# Editing a minibinder against a Treponema DUF6884 domain-containing protein

Target, the DUF6884 domain-containing protein: MKKIVLISCSKEKEPGKHRAEDLYIGNLYKKELAYAKHVIKPDMIFILSDEYHLLELPAEVARYEVDLKKQTPDEQKAWAQKVLASLKEKTDIEKDEFIILAGETHFRYLKPALKNCSTPLHEKGRIGEQEHWLKEELAKRGIKV

Starting binder: QSLAGLSGPEFLRALKHRLYFYLFRRFREAAAARRAAQGGAATEEEEEEDDEAFNRVFDYTFN

Backbone model:
Amino acid sequence: MKKIVLISCSKEKEPGKHRAEDLYIGNLYKKELAYAKHVIKPDMIFILSDEYHLLELPAEVARYEVDLKKQTPDEQKAWAQKVLASLKEKTDIEKDEFIILAGETHFRYLKPALKNCSTPLHEKGRIGEQEHWLKEELAKRGIKV
Amino acid sequence: QSLAGLSGPEFLRALKHRLYFYLFRRFREAAAARRAAQGGAATEEEEEEDDEAFNRVFDYTFN
Repeated sequence: MKKIVLISCSKEKEPGKHRAEDLYIGNLYKKELAYAKHVIKPDMIFILSDEYHLLELPAEVARYEVDLKKQTPDEQKAWAQKVLASLKEKTDIEKDEFIILAGETHFRYLKPALKNCSTPLHEKGRIGEQEHWLKEELAKRGIKV
Repeated sequence: QSLAGLSGPEFLRALKHRLYFYLFRRFREAAAARRAAQGGAATEEEEEEDDEAFNRVFDYTFN
């Protein structure tokens, strides 16, 4: 049994081609990544990408303008199925523990297919409250992002 | 969480945390009232932009 963290991407991206972890530059994203790396310390971290579905942190990718929130429910379901296909290749979706640091658009159709899954940011409220909570948790451990 | 017995830095962080939720609630209520007076509700994107702006001002003011 492994511990797997899935983090949301951001709309804000560096121009050009980058390692996936460096492509996304949004404030919430940066805190999610830091929280995963320094607080959760999982066996694996993946990025939920609107264009690329599931990215490992070192994967080299280019910016894109796809926005999952603007797609239909059927398109969002199709996105989730592609994410699940990739997860099945890299993890055990029946036995591994999944911690999803993402909003409802990204977890809605993904979470029901994962046996052991949690969405801890959802309980914190809106995006502003989630970012504030992450900032405070990091600050308790001496980490500034 | 009780503020009694907290160290100086821990006390300031706890106070700032309580202040955040008070001000954020007031901000949300005011934004919602403004939009309702205009006959609408915020989209998710508008809420995210509002939240980011609020956090930026809060952090500048209190950090």

All structures and effects described here are a model's predictions, plausible but untested by experiment.

## The two binder helices

Problem 1. Binder A53, in helix 2, has no lasting contact with the target. Does A53->S improve predicted binding?

Solution. No, it's roughly neutral. Serine finds no partner either, which probably explains why the added hydroxyl matters little. The starting design stays.

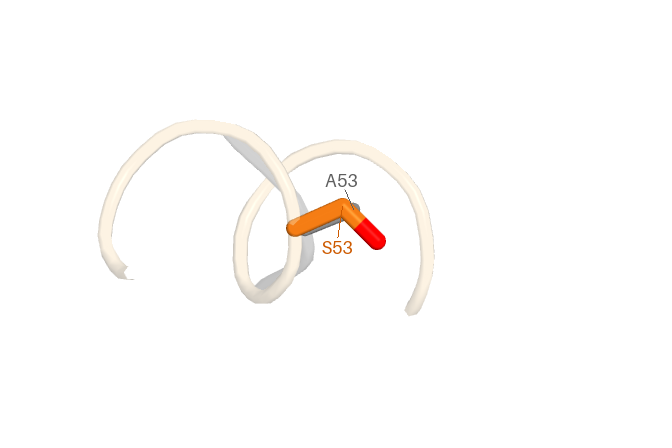
A53->S, with the old side chain gray and the new one orange; target residues, blue in close-ups, are too distant to appear here. Throughout, dashed lines are the polar contacts of just the one model drawn; the discussion ignores those that don't recur across predictions.

Problem 2. In binder helix 1, H17 hydrogen-bonds to target H132, and F24 rests against target E129. Where does the variant with H17->Q and F24->H land relative to the best design so far?

Solution. Far below it in predicted binding, so both edits are dropped. The binder cannot be placed reliably, leaving no new contacts to interpret, and either edit could be responsible.

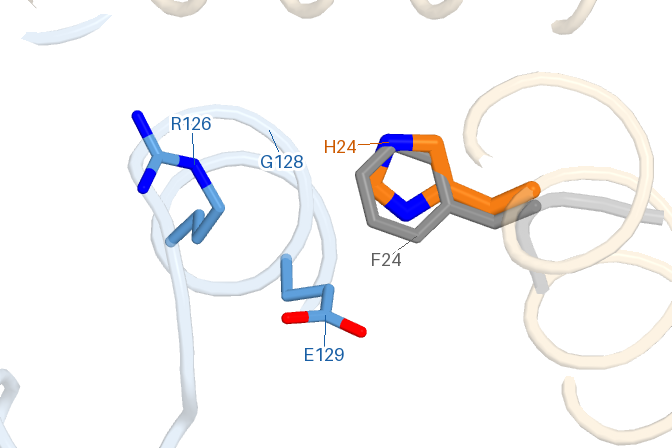
F24->H beside target R126, G128 and E129.

## Around target K11, K69 and R126

Problem 3. In binder helix 2, E45 forms a salt bridge with target K11. Binder D51 forms another with target R126 and hydrogen-bonds to the backbone of target G128. How do E45->K and D51->M affect the thermodynamic favourability of binding?

Solution. It is predicted to go down sharply, and the pair is discarded. No dependable bound arrangement emerges. Removing two acids that face basic residues is a plausible cause, though their shares cannot be separated.

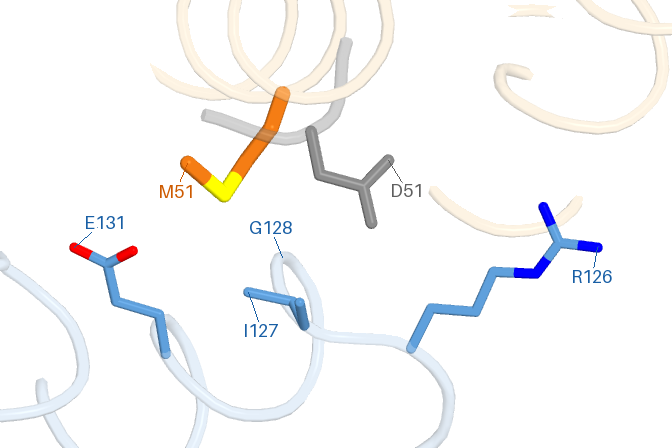
D51->M among target R126, I127, G128 and E131.

Problem 4. Binder R28 in helix 1 lies against target R126 despite their like charges, while binder E47 in helix 2 forms a salt bridge with it. True or false: relative to the best design so far, R28->H with E47->D would favor binding.

Solution. False; the pair is predicted to disfavor binding and is not kept. Both new residues touch target R126, and D47 retains the bridge while adding a backbone hydrogen bond. These contacts do not explain the decline, although binder E48 losing touch with target I127 may contribute.

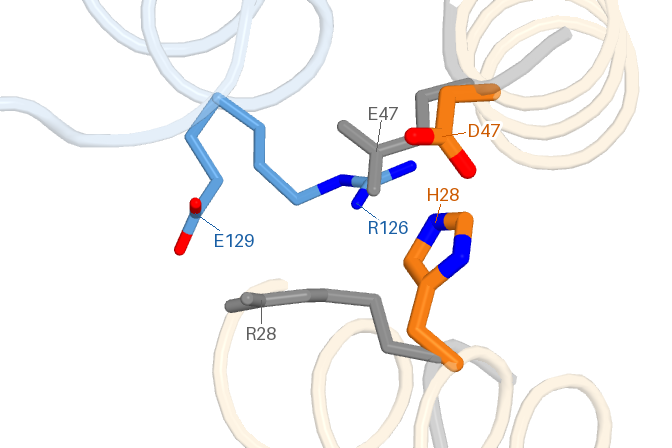
E47->D and R28->H near target R126 and E129.

Problem 5. Binder E45 pairs with target K11, while E52, further along helix 2, sits near the similarly charged target E12. Do E45->D and E52->L weaken the interaction?

Solution. No, the modelled interaction tightens, and both edits carry forward. D45 bridges to target K69, though it lies near the acidic target D67. L52 settles against target I127 and E131, and binder N55 gains a hydrogen bond to that glutamate. Trading repulsion for nonpolar packing may help, but neither edit is tested alone.

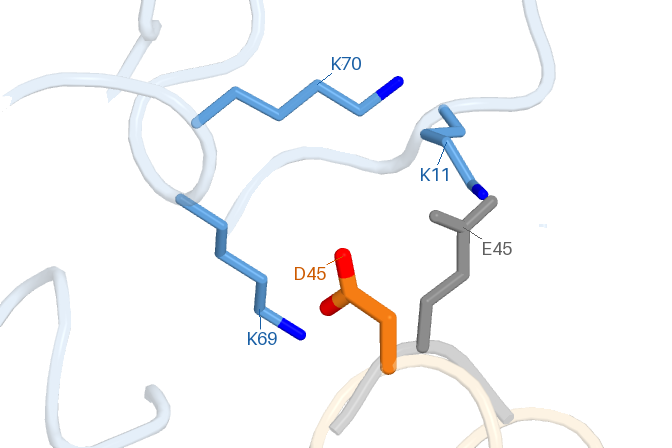
E45->D with target K11, K69 and K70.

Problem 6. Binder F24 in helix 1 contacts target E129, and N63, in the binder's terminal loop, grazes target K135. Give a verdict on F24->P with N63->Y: tighter, looser, or same binding?

Solution. Much looser, by prediction, and neither edit is retained. The model finds no trustworthy placement. Proline removes an aromatic surface and tends to disrupt helices, but the bulky tyrosine could also be at fault.

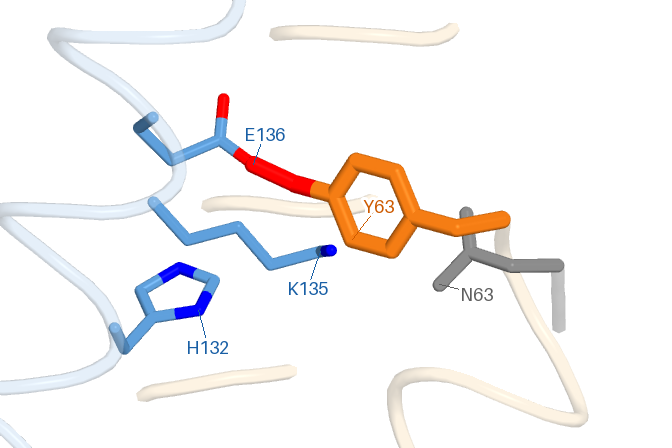
N63->Y near target H132, K135 and E136.

Problem 7. In the best design so far, E47 in helix 2 only brushes target R126. Does E47->M improve binding?

Solution. No, it makes predicted binding worse, so E47 stays. Methionine lies against target R126, but binder D51 loses its packing there, and binder H17 loses its hydrogen bond to target H132. An acid near the arginine may help even with little direct contact, since charges attract at a distance.

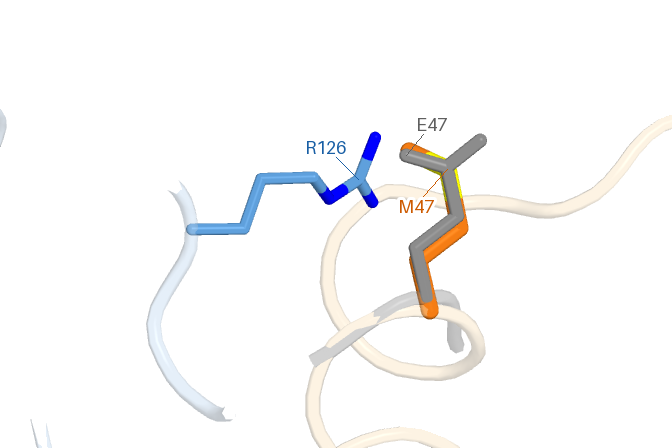
E47->M beside target R126.

Problem 8. Binder D45 and E48 in helix 2 both bridge to target K69, and E48 also touches target I127. Where does the variant with D45->E and E48->D land relative to the best design so far?

Solution. Below it in computed binding, and the edits are set aside. E45 returns to target K11, while D48 keeps the old partners and adds a bridge to target R126. Binder R56 gains a bridge to target E131. However, binder D51 loses packing against target R126 and I127, and binder H17 its bond to target H132. These losses may outweigh the added bridges.

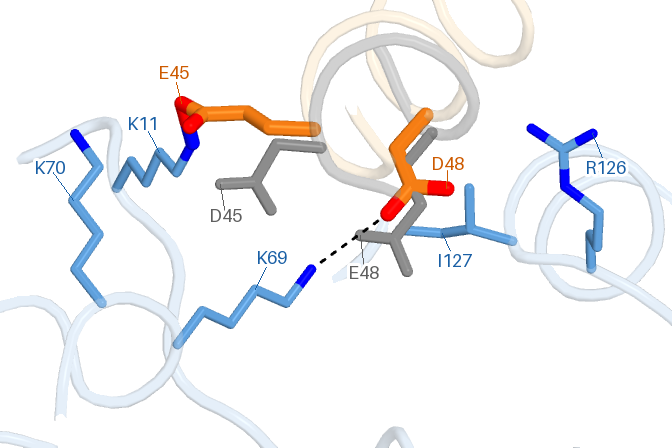
E48->D and D45->E with target K11, K69, K70, R126 and I127.

## Along the target helix bearing H132 and K135

Problem 9. Binder K16 in helix 1 has no regular target partner, and the terminal N63 just reaches target K135. How do K16->R and N63->D affect the thermodynamic favourability of binding?

Solution. It goes up in the model, and both edits join the best design so far. R16 still lacks a partner, while D63 forms a salt bridge with target K135. That charge pair is the likelier explanation, though a contribution from R16 cannot be excluded.

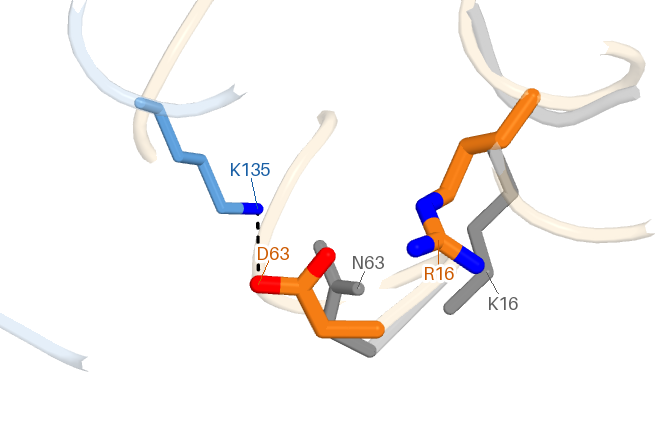
N63->D and K16->R, shown with target K135.

Problem 10. Binder Y20 in helix 1 hydrogen-bonds to the target G128 backbone and lies across target E129 and H132. Binder E48 pairs with target K69. True or false: relative to the best design so far, Y20->K with E48->Q would favor binding.

Solution. False; binding is expected to suffer, and the pair is rejected. K20 hydrogen-bonds to target H132 but lacks the ring's packing and backbone bond. Q48 touches target K69 and I127 without a salt bridge, and binder F24, D51 and N55 lose some packing. The missing ring, the missing charge or both may be responsible.

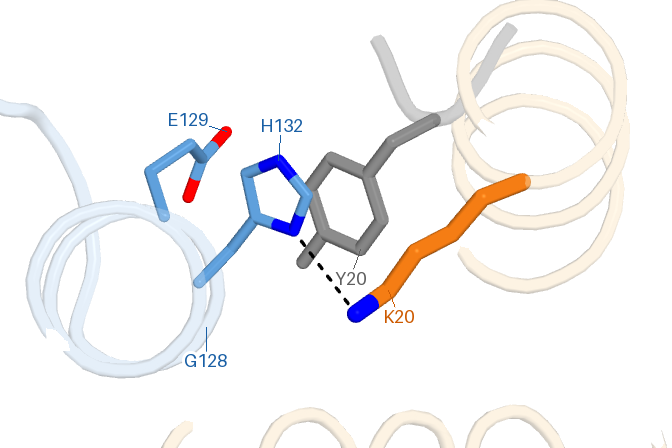
Y20->K facing target G128, E129 and H132.

Problem 11. Binder F21 in helix 1 presses against target E129 and H132. Does F21->H weaken the interaction?

Solution. No, the predicted interaction tightens, and H21 is kept. It only skims those residues, but binder H17 moves its hydrogen bond from target H132 to target E136, and binder F58 now meets target H132. The smaller, more polar ring may let its neighbours fit better.

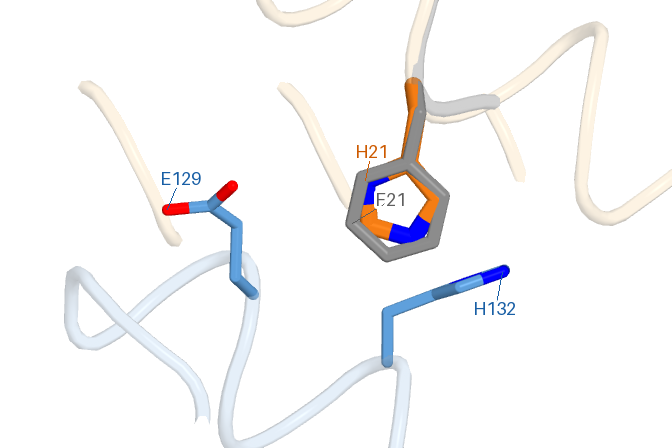
F21->H beside target E129 and H132.

Problem 12. Binder H17 now touches and hydrogen-bonds to target E136. Give a verdict on H17->D: tighter, looser, or same binding?

Solution. About the same, as computed, so H17 remains. D17 hydrogen-bonds to target H132 but brings a like charge near target E136. Binder F58 leaves target H132, and binder D45 loses a bridge it has by now formed with target K11. The new bond may offset these costs.

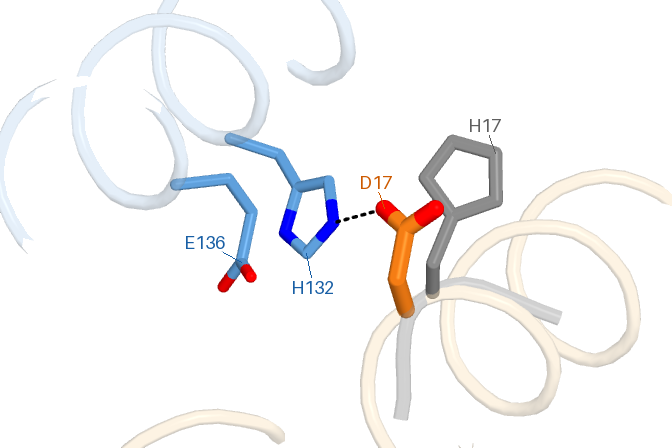
H17->D with target H132 and E136.

## Helix 2 beside target I127 and G128

Problem 13. Binder R56 in helix 2 makes only glancing contact with target N27. Does R56->K improve binding?

Solution. No, the prediction is roughly neutral, and R56 stays. Lysine keeps both the positive charge and the faint contact, which probably makes the two interchangeable here.

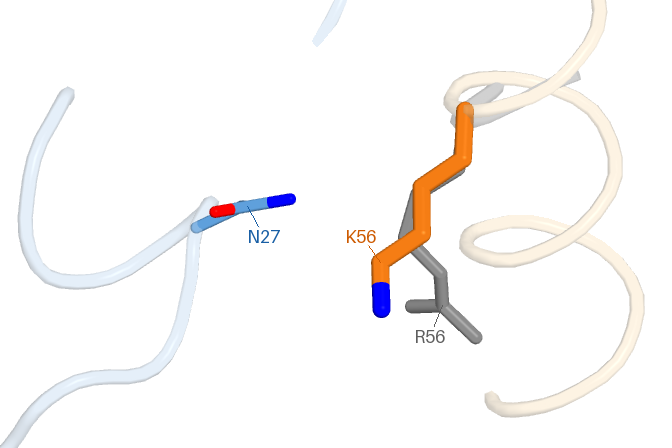
R56->K near target N27.

Problem 14. Binder N55 in helix 2 nestles against target G128, hydrogen-bonding to its backbone and to target E131. Where does the N55->R variant land relative to the best design so far?

Solution. Far below it in predicted binding, so N55 is retained. The model gives no reliable complex to inspect. Arginine is probably too long for a site where a short amide reaches the target backbone.

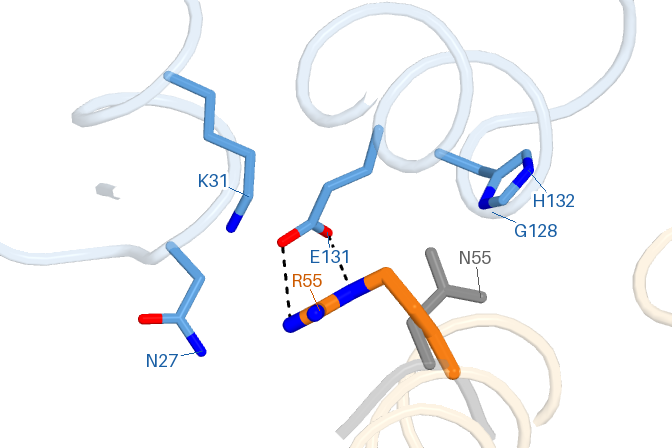
N55->R among target N27, K31, G128, E131 and H132.

Problem 15. Binder H17 bonds to target E136, while binder E48 bridges to target K69 and touches target I127. How do H17->D and E48->D affect the thermodynamic favourability of binding?

Solution. It is essentially unaffected in the model, and neither edit is adopted. D17 bonds to target H132, and D48 bridges to target K69 and R126 while still touching target I127. Since H17->D alone is neutral, either acid seems acceptable at position 48. This hints that D45->E is the costlier edit in step 8, although the surrounding sequence differs.

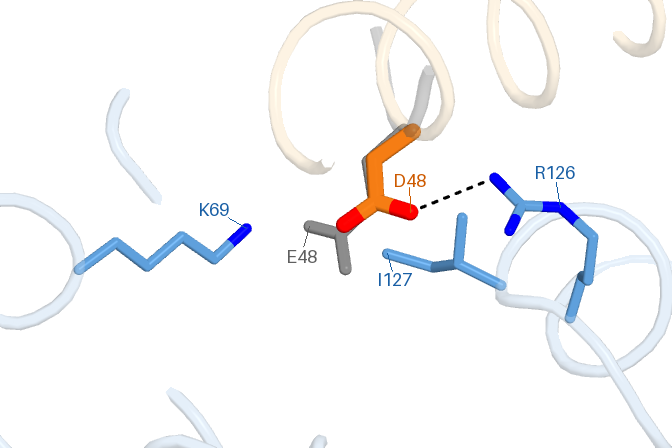
E48->D with target K69, R126 and I127.

Problem 16. Binder E48 pairs with target K69, and binder N55 hydrogen-bonds to target G128 and E131. True or false: relative to the best design so far, E48->Q with N55->T would favor binding.

Solution. False; the edits disfavor predicted binding and are dropped. Q48 replaces the salt bridge with a hydrogen bond. T55 keeps the bond to target G128 and touches target H132, but loses target E131. Binder H17 also parts from target E136, which binder R16 picks up. The lost charge at 48 and the lost amide at 55 are both plausible causes.

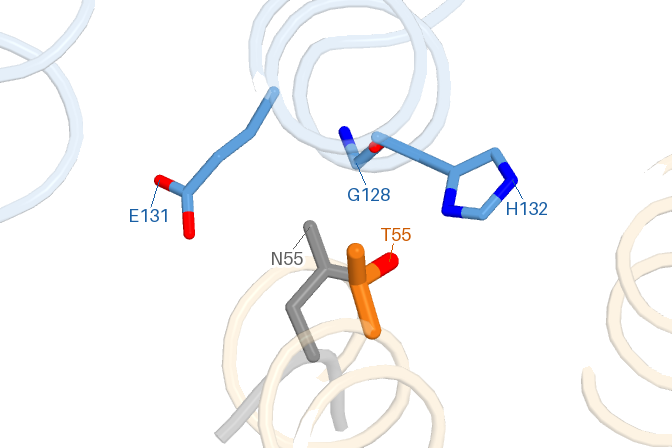
N55->T beside target G128, E131 and H132.

## What this target wants from a binder

The best design overall comes from step 11. It carries K16->R, F21->H, E45->D, E52->L and N63->D, and its predicted binding is far better than the starting design's, with a confidently modelled interface.

Final binder: QSLAGLSGPEFLRALRHRLYHYLFRRFREAAAARRAAQGGAATEDEEEEDDLAFNRVFDYTFD

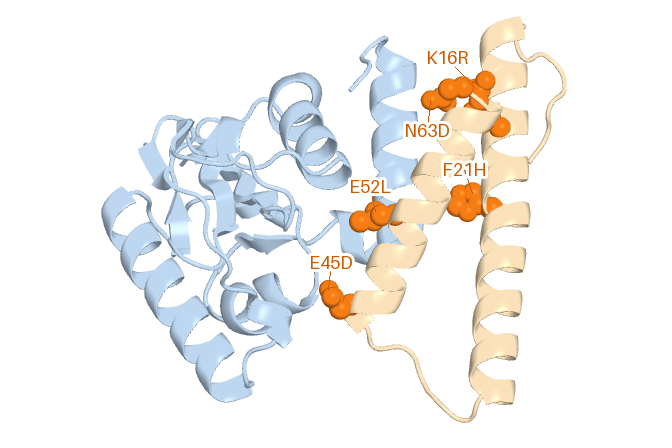
The whole final complex, with the target pale blue, the binder pale orange and side chains that differ from the start as orange spheres.

The predictions favor acids facing the target's basic residues: binder D45 near target K11, E48 at target K69, E47 and D51 around target R126, and D63 at target K135. Beside them, they favor a nonpolar L52 against target I127 and E131, and a compact, polar N55. Binder Y20, D51 and N55 all hydrogen-bond to the backbone of target G128, making it a focus of the interface.

On helix 1, the favored design keeps aromatic Y20 and F24 against target E129 and has histidine in place of phenylalanine at 21, with F58 from helix 2 meeting target H132. The binder tolerates aspartate at 17, serine at 53 and lysine at 56.

The predictions argue directly against arginine at binder position 55 and methionine at 47. Less certainly, because those edits come in pairs, they discourage removing the acids at 45, 48 and 51, replacing Y20 with lysine, or putting histidine or proline at 24.